Mutational analysis of a minibinder against an XRE-family transcriptional regulator

The target was an Aquamicrobium lusatiense transcriptional regulator with an XRE-family helix-turn-helix domain, represented by this possibly partial sequence: MNEIEKILRDLKGRHGINASQVAEALGVSKVTVSRWRSGSLVPSASKLAALRSFYETQMTGAPTVPPAVDSRDGMIVRMAALGHNYTEISKVFEISRERVRQIVSQHGAPRRRR

The starting minibinder had 85 residues: SEEELEEKEEELERELEELARQMEQLEQNMENVERMMEVAEGSGEEKKRELLAYARQMRQNITDDYEEALAERRIALQELEEVQQ

Predicted complex (target, then binder):
């Protein structure tokens, strides 16, 4: 039994989470998950990591999941954590500084001075 | 049955539309990564090193996701052609 089959079986058996719910959580179609399970489609390293992270979150009951590392919001948060100012970040993603601030605040701000 | 084939055809068409949206987003994220590398080149040494390492990893992740999406699109198009015969 491959790792994906084991993860999906545990999610259903221990947490009542079916393949459709996994697909929704990862932003893929139910058919994609089925193809991963059967082996007709090899998931990207990023998608496999996302599946493992989702599984670990369900097993531990962890709080809200941070944005995917390779998503726009994930990249914004990472730049902020590295100390780049919101003006620099806004130019990278072609959004307003205010929108950058909102996203960073929404997904866990870098260390704030207060 | 014909009803089952029509349902599968509709499901495949929805999947192809979702894949197109995903591929568009991956293309935009790649442009964002390229601009991140430009910012890194203008940063102090430590920030430059860290942001470049991160951006290179993101570029690889986006490339891998795009290749998976292309493979999935190819499979879905093949299945759609089979249903439509």
């Amino acid at each position: 039994m491959n790792e994906i089959e084991k993860i999906l079986r545990d999610l259903k058996g221990r947490h009542g989470i079916n393949a459709s719910q996994v697909a929704e959580a990862l932003g893929v179609s139910k058919v994609t998950v089925s193809r991963w399970r059967s082996g007709s489609l090899v998931p990207s390293a990023s998608k496999l990591a996302a599946l493992r992270s989702f599984y670990e979150t369900q097993m531990t009951g962890a709080p809200t999941v941070p944005p995917a590392v390779d998503s726009r919001d994930g990249m914004i948060v990472r730049m902020a954590a590295l100390g780049h100012n919101y003006t620099e970040i806004s130019k990278v993603f072609e959004i307003s500084r205010e929108r950058v601030r909102q996203i960073v605040s929404q997904h866990g701000a870098p260390r704030r001075r207060r | 049955s014909e009803e089952e084939l029509e349902e599968k055809e509709e499901e495949l068409e929805r999947e192809l539309e979702e894949l197109a949206r995903q591929m568009e987003q991956l293309e935009q994220n790649m442009e964002n990564v390229e601009r991140m590398m430009e910012v890194a080149e203008g940063s102090g040494e430590e920030k430059k090193r860290e942001l470049l390492a991160y951006a290179r990893q993101m570029r690889q992740n986006i490339t891998d996701d795009y290749e998976e999406a292309l493979a999935e699109r190819r499979i879905a198009l093949q299945e759609l052609e089979e249903v439509q015969q």

The site had two main regions. In one, target M75, M79, L82, V92 and F93 formed a nonpolar surface bordered by H84 and E94. In the other, target V31 and L41 lay among the polar T32, R35 and S44. Two binder helices spanned both.

All structures and binding effects described here were computed, not measured. Each design was made from, and compared with, the best so far, termed the incumbent. Residues belong to the binder unless assigned to the target.

(1) For E15M with L51F, the model expected binding to fall. In the incumbent, E15 on helix 1 touched target V31 and formed a salt bridge with target R35, while L51 on helix 2 rested against target M79, L82 and H84. The variant could not be placed reliably, so neither lost charge nor added bulk could be singled out.

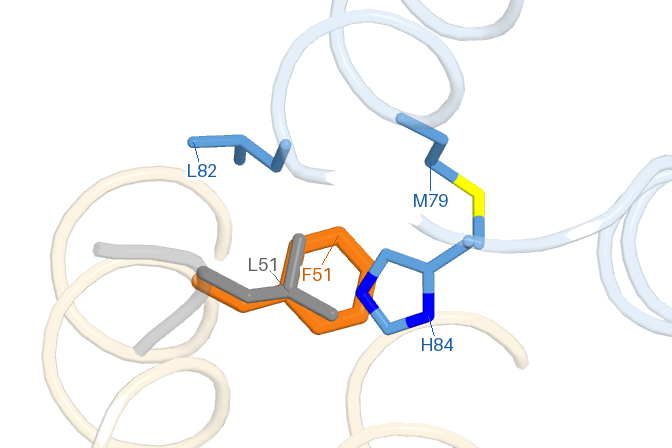
L51F is shown beside target M79, L82 and H84, with the old side chain gray, the new one orange and target residues blue. Here and below, any dashes link polar atoms that lie close in one sampled model; the text follows the consensus of the predictions, so the two can differ.

(2) If R35Y and E68I were introduced, binding was predicted to weaken. R35 on helix 1 had paired with target E94 and hydrogen-bonded to the backbone of target V92; E68 on helix 2 had hydrogen-bonded to target W36 and S44. No dependable complex emerged, although the loss of these polar links was a plausible cause.

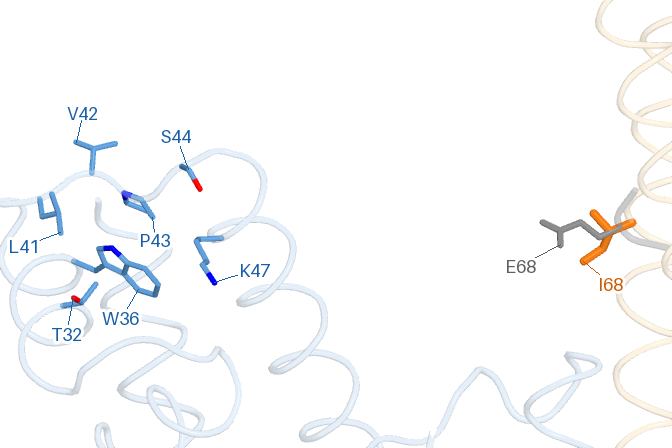
E68I is shown among target residues including W36, L41, P43 and S44.

(3) In the modelled complex, Q22M with D64A was roughly affinity-neutral, and the incumbent stayed. Q22 on helix 1 had hydrogen-bonded to the backbone of target G27, which methionine only grazed. On helix 2, alanine gave up marginal contacts with target S44 and A45. These interactions appeared dispensable in this background.

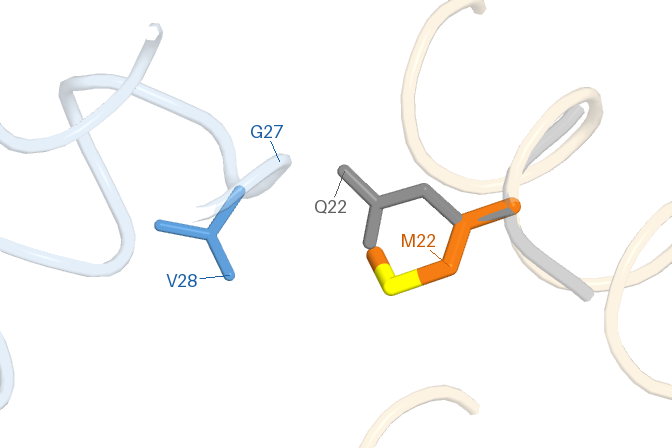
Q22M is shown beside target G27 and V28.

(4) On computed evidence, N32H with E50K seemed binding-neutral and was not retained. Histidine on helix 1 kept the contact with target F93 and added packing against target M75 and a hydrogen bond to the backbone of target V92. Position 50 on helix 2 touched target L82 with either charge. Elsewhere, E72 lost its salt bridge to target R35, possibly offsetting any gain.

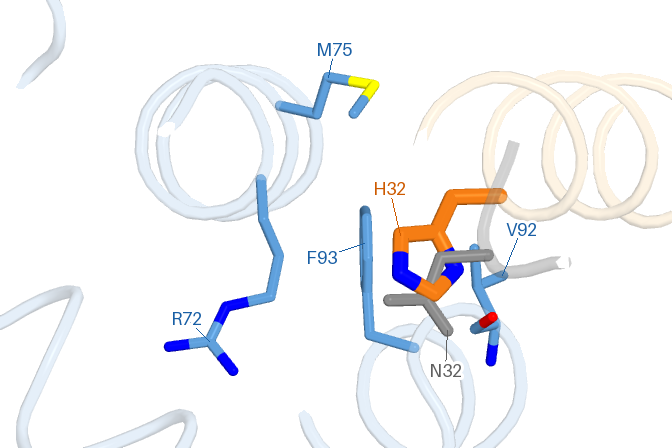
N32H is shown with target R72, M75, V92 and F93.

(5) With E11G and I75D, the binder was predicted to bind much as before, and the incumbent stood. Position 11 on helix 1 lost contact with target V31, and position 75 on helix 2 with target R35. The binder shifted, separating E15 from both. This edge of the interface apparently tolerated rearrangement.

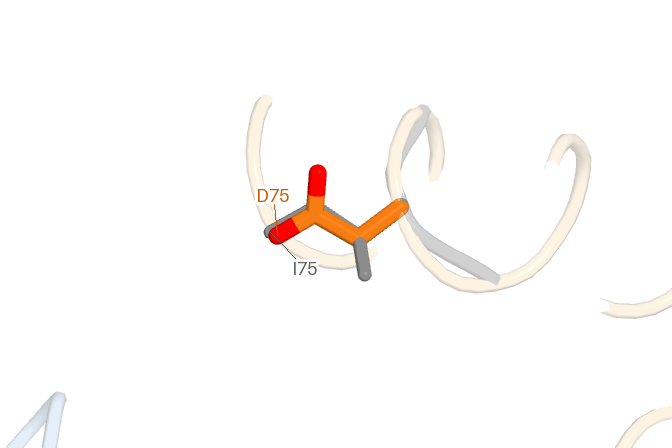
I75D is shown with the old binder superimposed on the new pose and no target residue near enough to draw.

(6) Should the binder carry Y54F and E72L, its affinity was expected to rise, and this design became the incumbent. Both mutations lay on helix 2. Phenylalanine remained against target M75 and R78 but, lacking the hydroxyl, lost the hydrogen bond to the backbone of target V69. Leucine traded a hydrogen bond to target T32 and a salt bridge to target R35 for light contacts with target V31, T32, R35 and L41. The contacts did not explain the gain, though burying fewer polar groups may have helped.

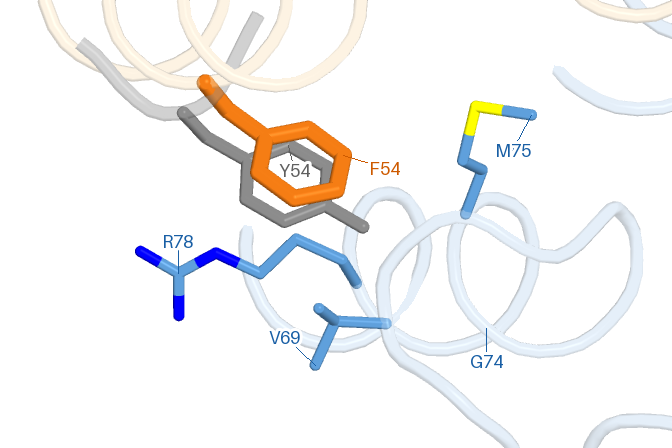
Y54F is shown with target V69, G74, M75 and R78.

(7) For N32Y with A76L, the model expected binding to rise sharply, and both were carried forward. Where asparagine had touched only target F93, tyrosine lay against target R72, M75 and F93. On helix 2, A76 had merely brushed target R35, whereas leucine reached target V31. E18 and Q22 also gained contacts along target V28 to K30. Larger side chains probably improved packing in both regions, but their contributions could not be separated.

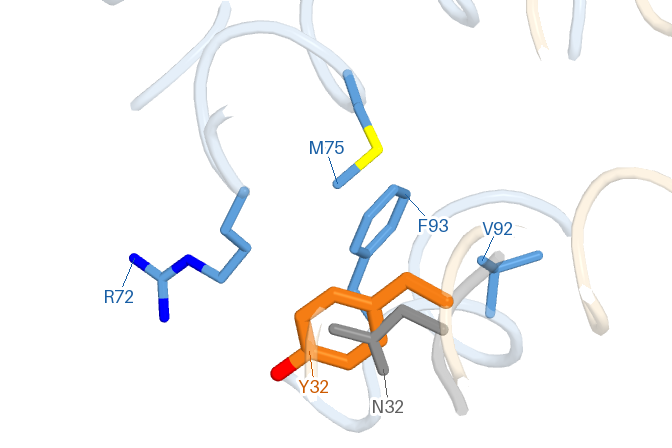
N32Y is shown with target R72, M75, V92 and F93.

(8) If M36I and L76K were introduced, predicted binding weakened greatly. Isoleucine on helix 1 retained the contacts with target M75 and M79. Lysine, however, left target V31 and brought a positive charge near target R35, while the recent gains at E18 and Q22 disappeared. Repulsion and lost packing offered the readiest explanation, without excluding a cost from the branched isoleucine.

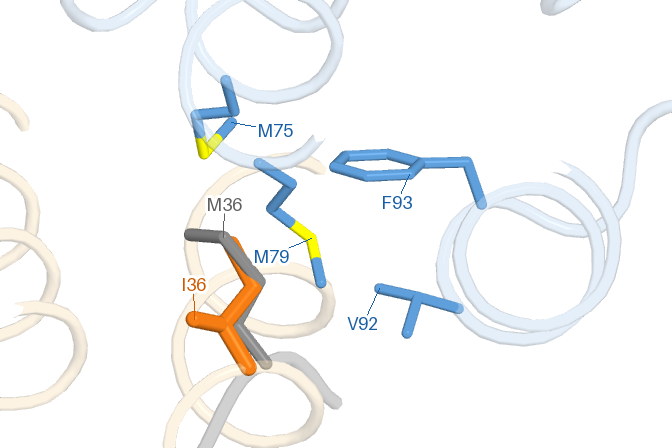
M36I is shown with target M75, M79, V92 and F93.

(9) In the modelled complex, R35A with K47M was strongly affinity-reducing. Alanine still touched target V92 but lost both the hydrogen bond to its backbone and the salt bridge to target E94. Methionine on helix 2 stayed against target G83 and H84 without lysine's bond to the target G83 backbone. Packing alone seemed a poor substitute for the polar interactions at one or both positions.

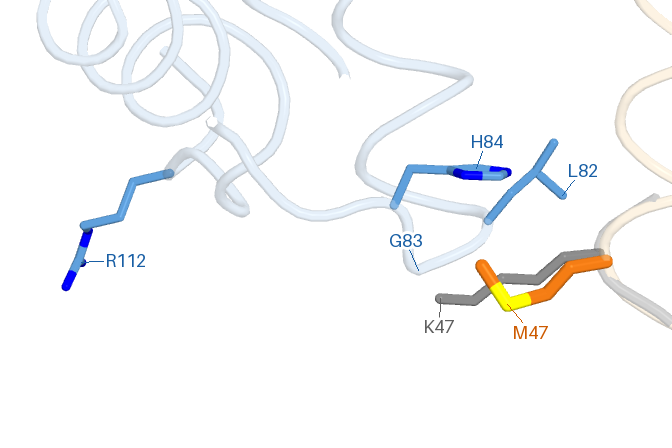
K47M is shown with target L82, G83, H84 and R112.

(10) On computed evidence, E18H with L51T seemed to hurt binding. E18 on helix 1 had lain against target S29 and K30, hydrogen-bonding to the latter's backbone; histidine scarcely reached target S29. Threonine gained a hydrogen bond to target H84 but lost leucine's contact with target M79. Together with design 1, this suggested that leucine's size suited position 51, although neither substitution was tested alone.

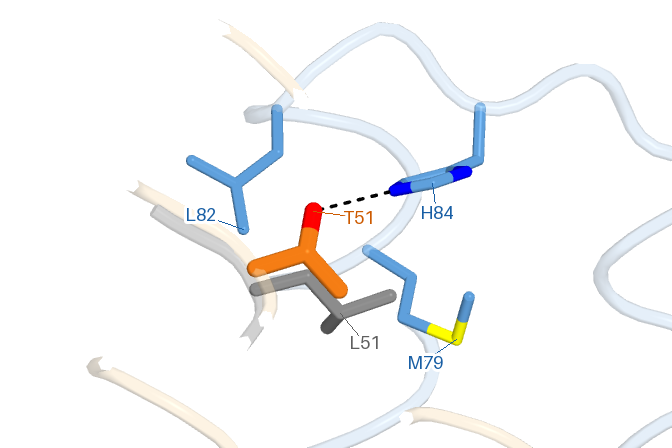
L51T is shown with target M79, L82 and H84.

(11) With E15M and Y32R, the binder was expected to bind far less avidly. Methionine preserved the contact with target V31, although L76 lost its own. Arginine still touched target R72 and F93 but no longer target M75. A flexible cation beside a target arginine probably fitted less well than the tyrosine ring, yet E15M had also featured in design 1 and may have contributed.

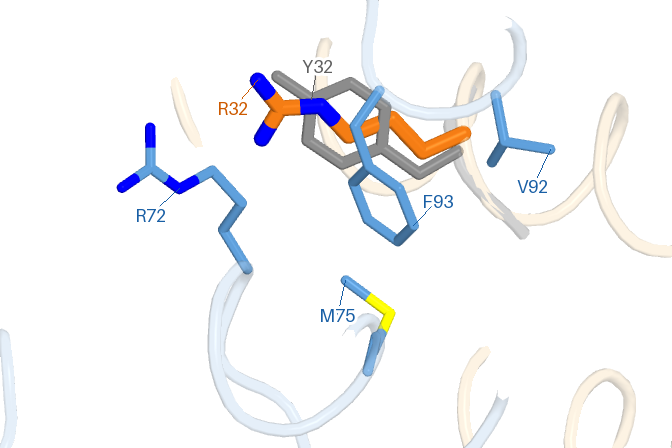
Y32R is shown with target R72, M75, V92 and F93.

(12) Should the binder carry Q22G and N29Q, its affinity was predicted to fall steeply. In this incumbent, Q22 touched target V28 and hydrogen-bonded to target S29 and T32; glycine kept none of this. Position 29, also on helix 1, retained its contacts with target D70 and M75. Unlike the methionine tolerated in design 3, glycine replaced a more engaged glutamine and may also have destabilized the helix.

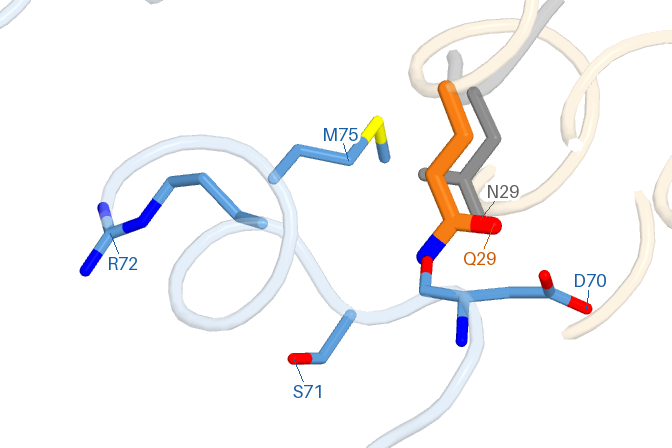
N29Q is shown with target D70, S71, R72 and M75.

(13) For K47Q with L72E, the model expected binding to fall. Glutamine stayed against target H84 but hydrogen-bonded to the backbone of target L82 instead of G83. L72 had by now settled against target V31, T32, R35 and L41, whereas the restored glutamate made no lasting contact. Like design 6, this suggested a nonpolar preference at position 72, again alongside a second mutation.

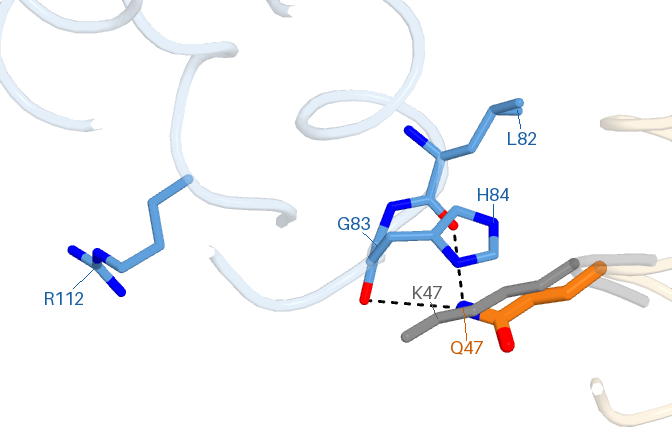
K47Q is shown with target L82, G83, H84 and R112.

(14) If E15D and D65H were introduced, predicted binding improved, giving a new incumbent. The shorter acid at position 15 still touched target V31. On helix 2, D65 had hydrogen-bonded to target S44 and S46 and paired with target K47, but lay near the like-charged target D70. Histidine instead packed against target G27 and K47 and hydrogen-bonded to target K47 and D70. Relief of repulsion plausibly outweighed the lost salt bridge, though E15D may have shared in the gain.

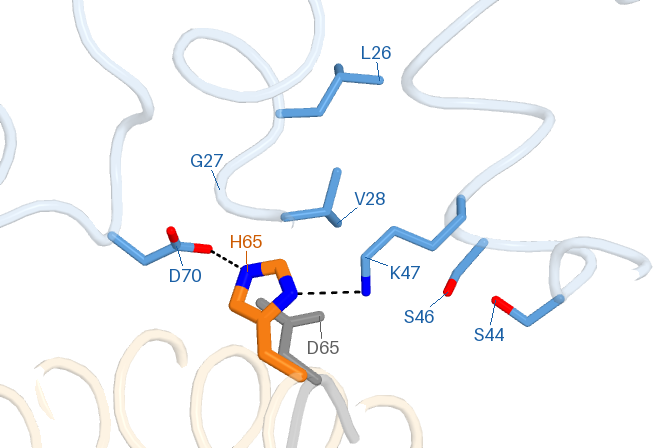
D65H is shown among target residues including G27, S44, S46, K47 and D70.

(15) In the modelled complex, R14K with E45G was essentially affinity-neutral and was not kept. Neither position 14 on helix 1 nor position 45 on helix 2 engaged the target consistently before or after mutation, which probably explained the tolerance.

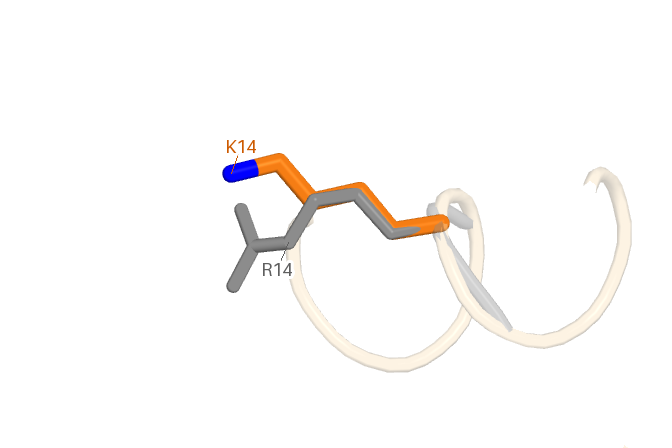
R14K is shown with no target residue near enough to draw.

(16) On computed evidence, E13K with R14K seemed to leave binding about the same, and the incumbent remained. Both helix 1 positions lacked persistent target contacts with either residue, so even a charge reversal apparently mattered little.

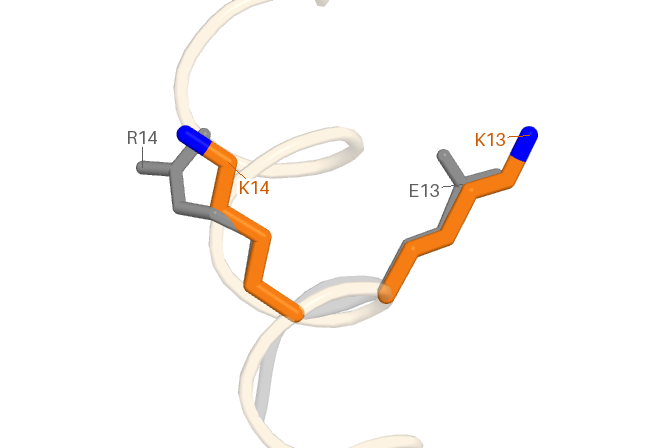
E13K and R14K are shown with no target residue near enough to draw.

Design 14 was the best overall, combining E15D, N32Y, Y54F, D65H, E72L and A76L. Its interface was confidently modelled, and its predicted binding far exceeded that of the starting design.

Its sequence was: SEEELEEKEEELERDLEELARQMEQLEQNMEYVERMMEVAEGSGEEKKRELLAFARQMRQNITDHYEEALALRRILLQELEEVQQ

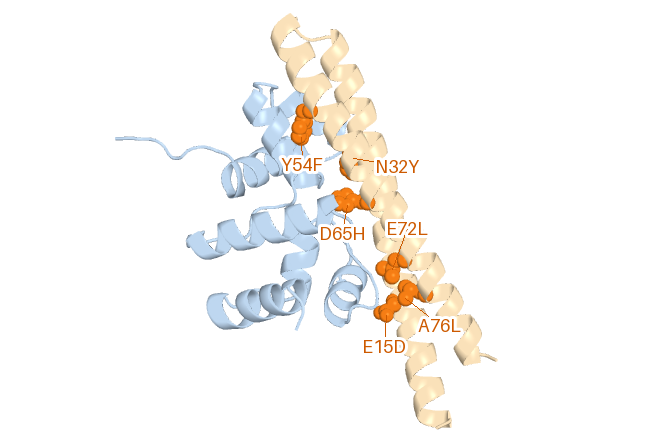
The final complex is shown with the target pale blue, the binder pale orange and side chains differing from the start as orange spheres.

The predictions favored broad nonpolar coverage of the surface around target M75, M79 and F93, supplied by aromatic Y32 and F54 together with M36, L51 and M58. At its rim they favored basic residues, with R35 reaching target V92 and E94, and K47 reaching target G83. Around target V31 they favored leucines at 72 and 76, although L76 was not among the final contacts. Nearby, the preferred designs kept acids at 15 and 18 and glutamine at 22, and the best placed a hydrogen-bonding histidine at 65 beside target D70.

Because mutations came in pairs, these preferences remained inferences. On that basis, the predictions argued against placing like charges near target R35, D70 or R72, removing the polar anchors at 35 and 47, putting glycine at 22, or replacing the interface leucines with polar or charged residues.